# A minibinder against a HicB family antitoxin

The target is a bacterial HicB family antitoxin from a type II toxin-antitoxin system, possibly a single domain of it. Its binding site spans several strands, a neighboring helix and nearby loops, and combines nonpolar patches with acidic side chains.

Target sequence: MRYAYPCELTPEEDGGFSASFPDVPEALTCGDDRAEALAMAEDALAVALGAYVRGREDVPRPGPLQPGQVMVAVPSAVAVELAL

Starting binder, a 93-residue minibinder: NKLSPKLRKRIVNMFKEKLDRIDKFSEESVRRFLRVIADVIVRYGFSKEETQEILRAMKDRGISIDDIREVIESLEDHFGGEEVRELREIVNQ

All structures and effects on binding described here come from computational prediction, not laboratory measurement. Each step makes one or more swaps in the reference, the best design so far, and is compared with it.

## The periphery and the salt bridges

Step 1 is D77E, in the binder's fourth helix, where D77 has no lasting contact with the target. The prediction is probably no real difference in affinity. E77 keeps the charge and is equally out of contact, so the starting design remains the reference.

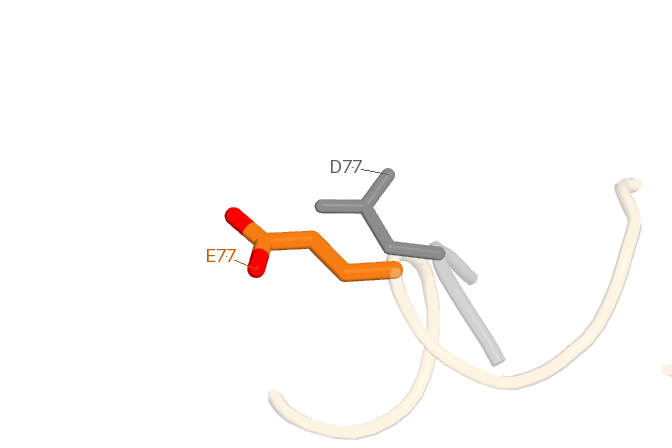
D77E, with no target residue near enough to draw; close-ups show the old side chain in gray, the new one in orange and target residues in blue. Here and below, any dashes link polar atoms that lie close in one sampled model; the discussion ignores those that don't recur across predictions.

Step 2 is R10K/R32K/R43T, in the first two helices. Binder R10 pairs with target D14, leans on C30 and hydrogen-bonds to the G31 backbone. Binder R32 forms salt bridges with target E26 and E57 and touches Y52, while binder R43 pairs with target D43 and touches V47. With these swaps, the complex is expected to be far less stable, and they are dropped. No reliable binding arrangement emerges. Lysine may be a poor substitute for arginine's broad hydrogen-bonding group, and threonine has no charge, but the swaps cannot be judged separately.

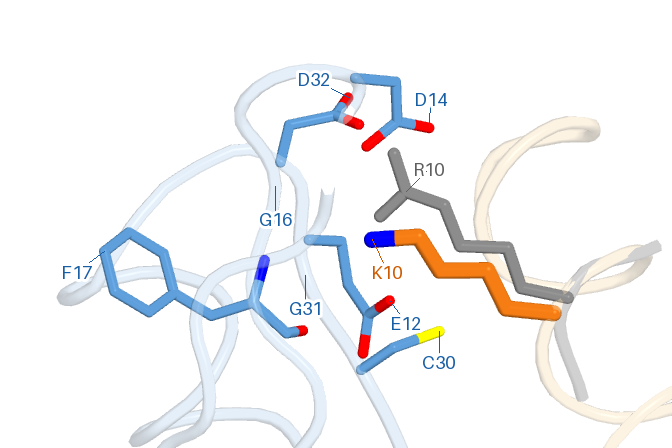
R10K, with the variant laid onto the earlier pose, near target E12, D14, C30, G31 and D32.

## Helix 2 and the target's middle region

Step 3 is Y44N, which replaces a binder ring resting against target M40. Predicted binding weakens greatly, and the swap is discarded. The variant cannot be placed on the target with confidence. Short, polar asparagine may cover the methionine poorly or support the helix less well.

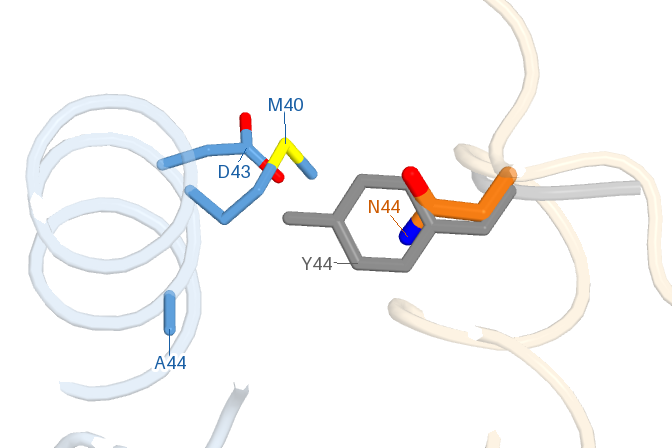
Y44N beside target M40, D43 and A44.

Step 4 is F33W, at a binder position that touches only target E26. The computed result is much improved binding, and this becomes the reference. W33 reaches target P25 and L28 as well as E26. Its larger ring probably buries more nonpolar surface, outweighing a lost hydrogen bond between binder K18 and the P25 backbone.

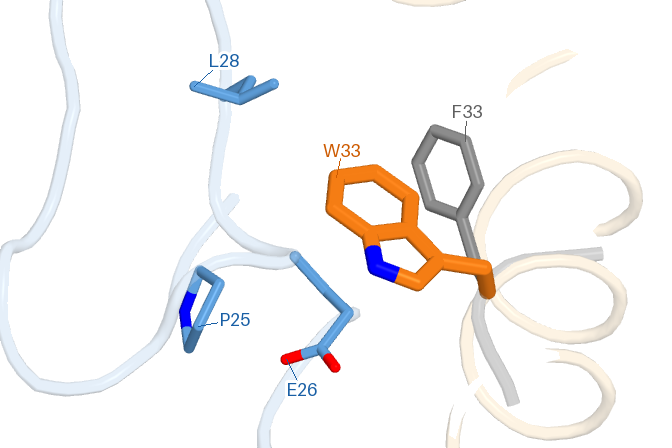
F33W beside target P25, E26 and L28.

Step 5, R32E, reverses the charge of a binder residue that bridges target E26 and E57 and lies against A51 and Y52. This form is predicted to grip less tightly and is set aside. The binder adopts a different pose, with E32 touching target A51 and pairing with R54. That salt bridge apparently cannot make up for abandoning the acidic pair.

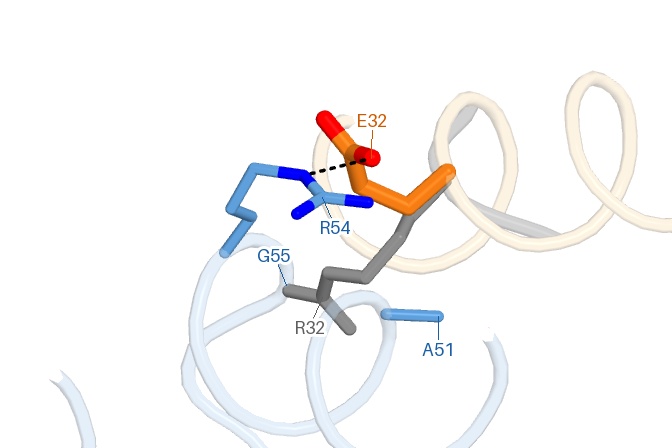
R32E near target A51, R54 and G55, with the old binder laid onto the new pose.

## Helix 1 and the target's strands

Step 6 is I11L, where the binder's isoleucine contacts target C30. Relative to the reference, modelled binding improves, and the swap is kept. L11 lies against target L28 instead, and binder F15 gains contact with L28 too. Leucine branches farther from the backbone, which may let these side chains cluster more snugly with W33.

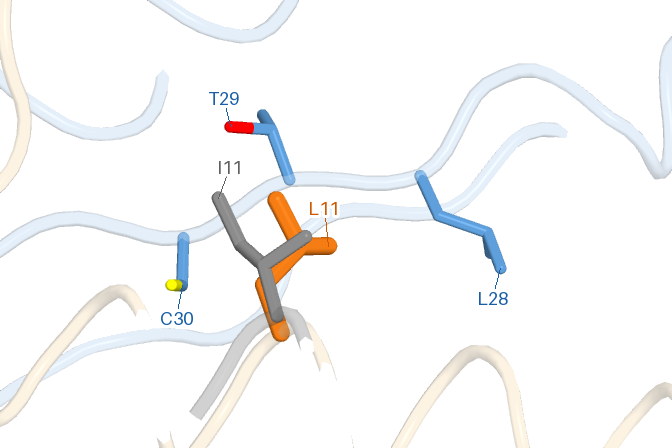
I11L beside target L28, T29 and C30.

## Along the target's helix

Step 7 is D39E/Y44Q/E83K. In the reference, binder D39 only grazes target V47 and R54, binder Y44 touches target M40 and hydrogen-bonds to D43, and binder E83 makes no steady contact. The forecast is a probable gain in affinity, and all three swaps carry forward.

The longer E39 lies against target V47 and forms a salt bridge with R54, while Q44 just brushes M40 and K83 stays clear. Binder R43 loses its contacts with target D43 and V47, and binder N1 gains a hydrogen bond to D43. The reach of E39 is a plausible cause, though no variant isolates it. Despite step 3, position 44 need not be aromatic, at least in this combination.

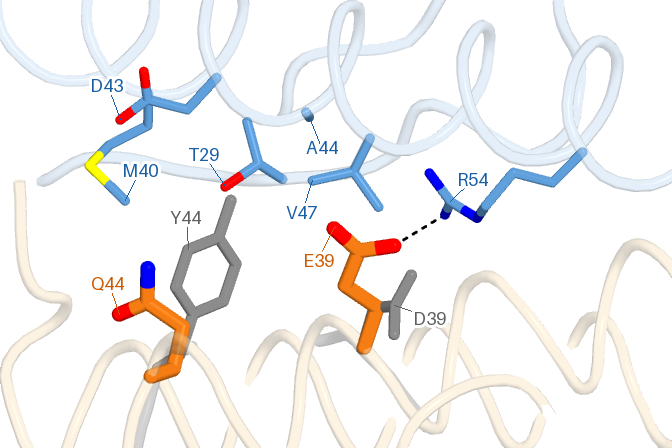
D39E and Y44Q near target M40, D43, V47 and R54.

## Rims of the interface

Step 8, F15Y, adds a hydroxyl to a binder ring that contacts target L28. The complex is expected to be about as stable as before, and the reference stands. Y15 only skims L28, suggesting that this contact is a minor one.

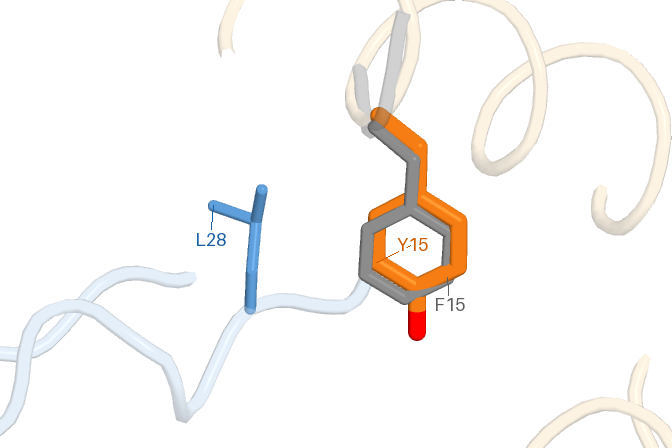
F15Y beside target L28.

Step 9 is E28K in helix 2, where the binder's glutamate sits near the like-charged target E57. Predicted binding weakens, so E28 stays. K28 hardly reaches E57, and binder R35 loses its hydrogen bond to the target's A51 backbone. Relieving the repulsion might seem helpful, and the contacts do not fully explain the result. Perhaps E28 helps position the binder's nearby arginines.

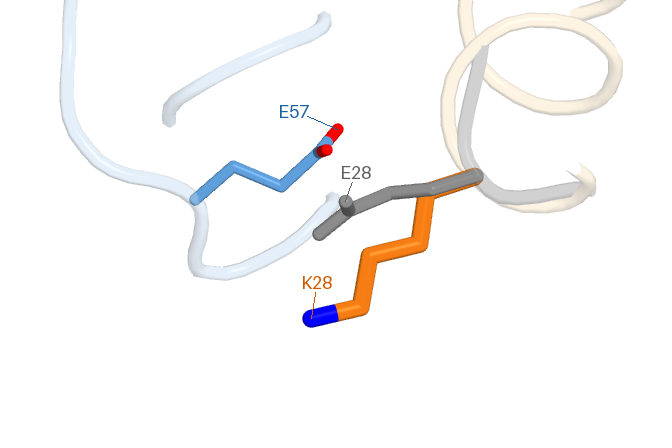
E28K near target E57.

Step 10 is K2L in the binder's opening loop, where lysine lightly touches target E36 and M40. Computed binding is essentially unaffected, and the swap is not adopted. L2 merely brushes M40, probably burying too little surface to matter.

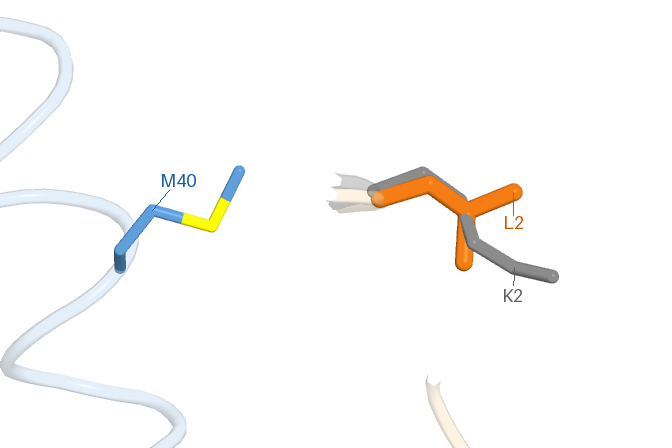
K2L near target M40.

Step 11 is S4N in the same loop, where serine makes glancing contact with target D32. This form is predicted to grip about as tightly, leaving the reference unchanged. N4 hydrogen-bonds to D32, but such an edge bond may do little more than replace one to water.

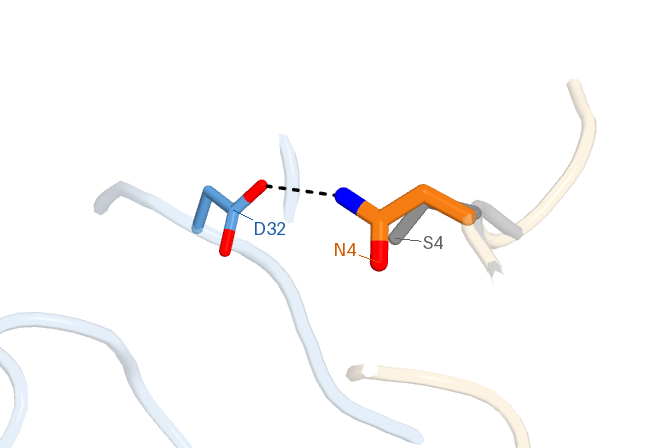
S4N beside target D32.

## The faces of helices 1 and 2

Step 12, L7Q/L11I/W33F, restores two starting residues and changes a third. Binder L7 lies over target C30, G31 and D32, L11 meets target L28, and W33 spans target P25, E26 and L28. Relative to the reference, modelled binding deteriorates sharply, and the set is rejected.

Q7 still touches target C30 and hydrogen-bonds to D32 and E36. I11 shifts to target T29 and C30, F33 reaches only E26, and binder R35 loses its bond to the A51 backbone. Both reversions withdraw from target L28, which fits steps 4 and 6 as a likely cause. The effect of Q7 alone is unknown.

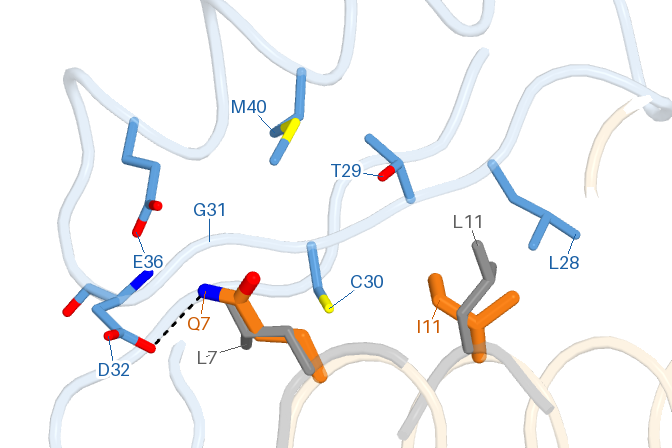
L7Q and L11I near target L28, T29, C30, D32 and E36.

Step 13 is V36N, where the binder's valine sits between target E26 and A48. The prediction is a large loss in affinity, and V36 stays. N36 touches E26 and hydrogen-bonds to its backbone but loses A48. A polar amide seems poor compensation for a close nonpolar fit.

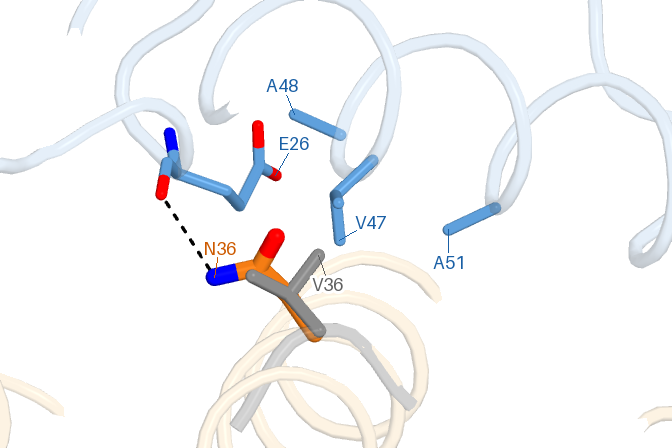
V36N among target E26, V47, A48 and A51.

Step 14 is L7F/E28P/R32Y. Binder L7 covers target C30 through D32, and binder E28 is near target E57. Binder R32 bridges target E26 and E57, touches A51 and hydrogen-bonds to Y52. With these swaps, the complex is expected to be far less stable, and none is kept. No dependable pose is found. Tyrosine cannot form the salt bridges, proline may disturb helix 2 and phenylalanine may crowd the strand, but their shares are unresolved.

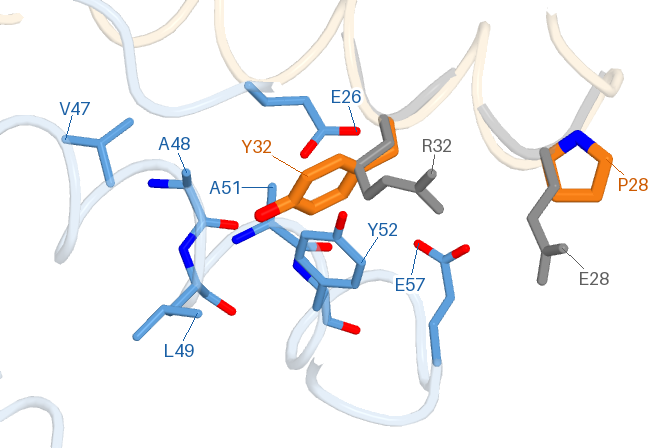
R32Y and E28P, with the variant laid onto the earlier pose, near target E26, A51, Y52 and E57.

## Helix 4

Step 15 tries D77E on the present reference, where binder D77 still has no steady target contact. Predicted binding holds steady, and the swap is left out. E77 also stays clear, and a regained contact between binder R43 and target V47 brings no evident benefit.

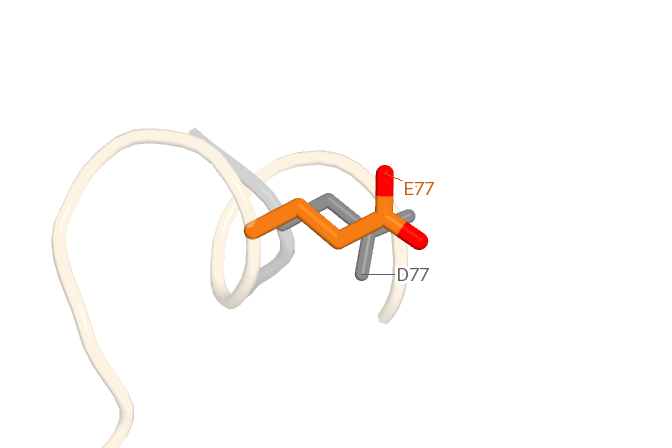
D77E, with no target residue close enough to draw.

Step 16 is H78V, where the binder's histidine rests against target R54. Computed binding is about the same, and the reference stands. The smaller V78 only grazes R54, and binder R35 loses its bonds to target E57 and the A51 backbone. These contacts appear dispensable here, so the R35 bond is a doubtful explanation for step 9.

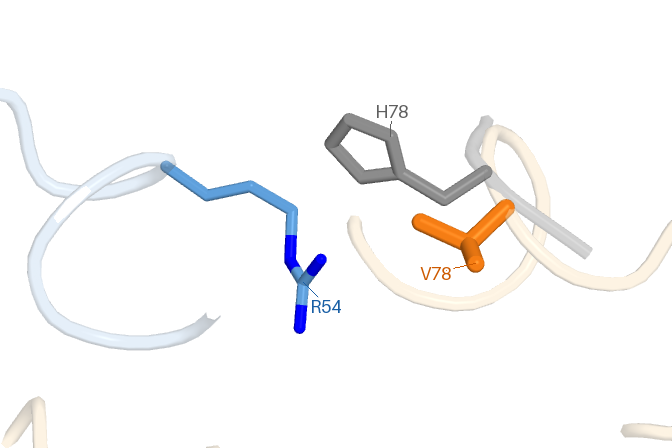
H78V beside target R54.

## The whole interface

The best design is that of step 7, carrying I11L/F33W/D39E/Y44Q/E83K. It is predicted to bind far better than the start, with a confidently modelled interface.

Final binder: NKLSPKLRKRLVNMFKEKLDRIDKFSEESVRRWLRVIAEVIVRQGFSKEETQEILRAMKDRGISIDDIREVIESLEDHFGGEKVRELREIVNQ

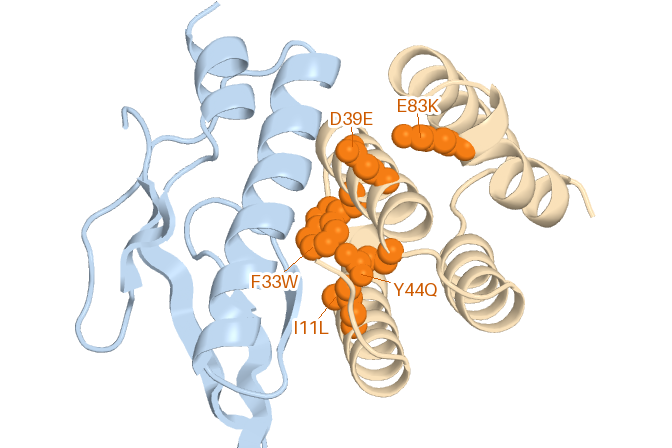
The final complex, with the target in pale blue, the binder in pale orange and side chains that differ from the start as orange spheres.

The predictions favor nonpolar cover around target L28, with tryptophan at binder position 33 and leucine at 11, flanked by M14 and F15. They favor a compact nonpolar residue at binder 36, against target A48, and arginine at binder 32, between target E26 and E57. Glutamate at binder 39 suits target V47 and R54, though its support comes from a combined step. Binder L7 and R10, beside target C30, are prudent to keep, but neither is tested alone.

The predictions disfavor charge reversal at binder 28 or 32 and asparagine at 36 or 44. The swaps tried at binder 2, 4, 15, 77 and 78 change little. In these models, an added hydrogen bond counts for less than a good nonpolar fit at the center of the site.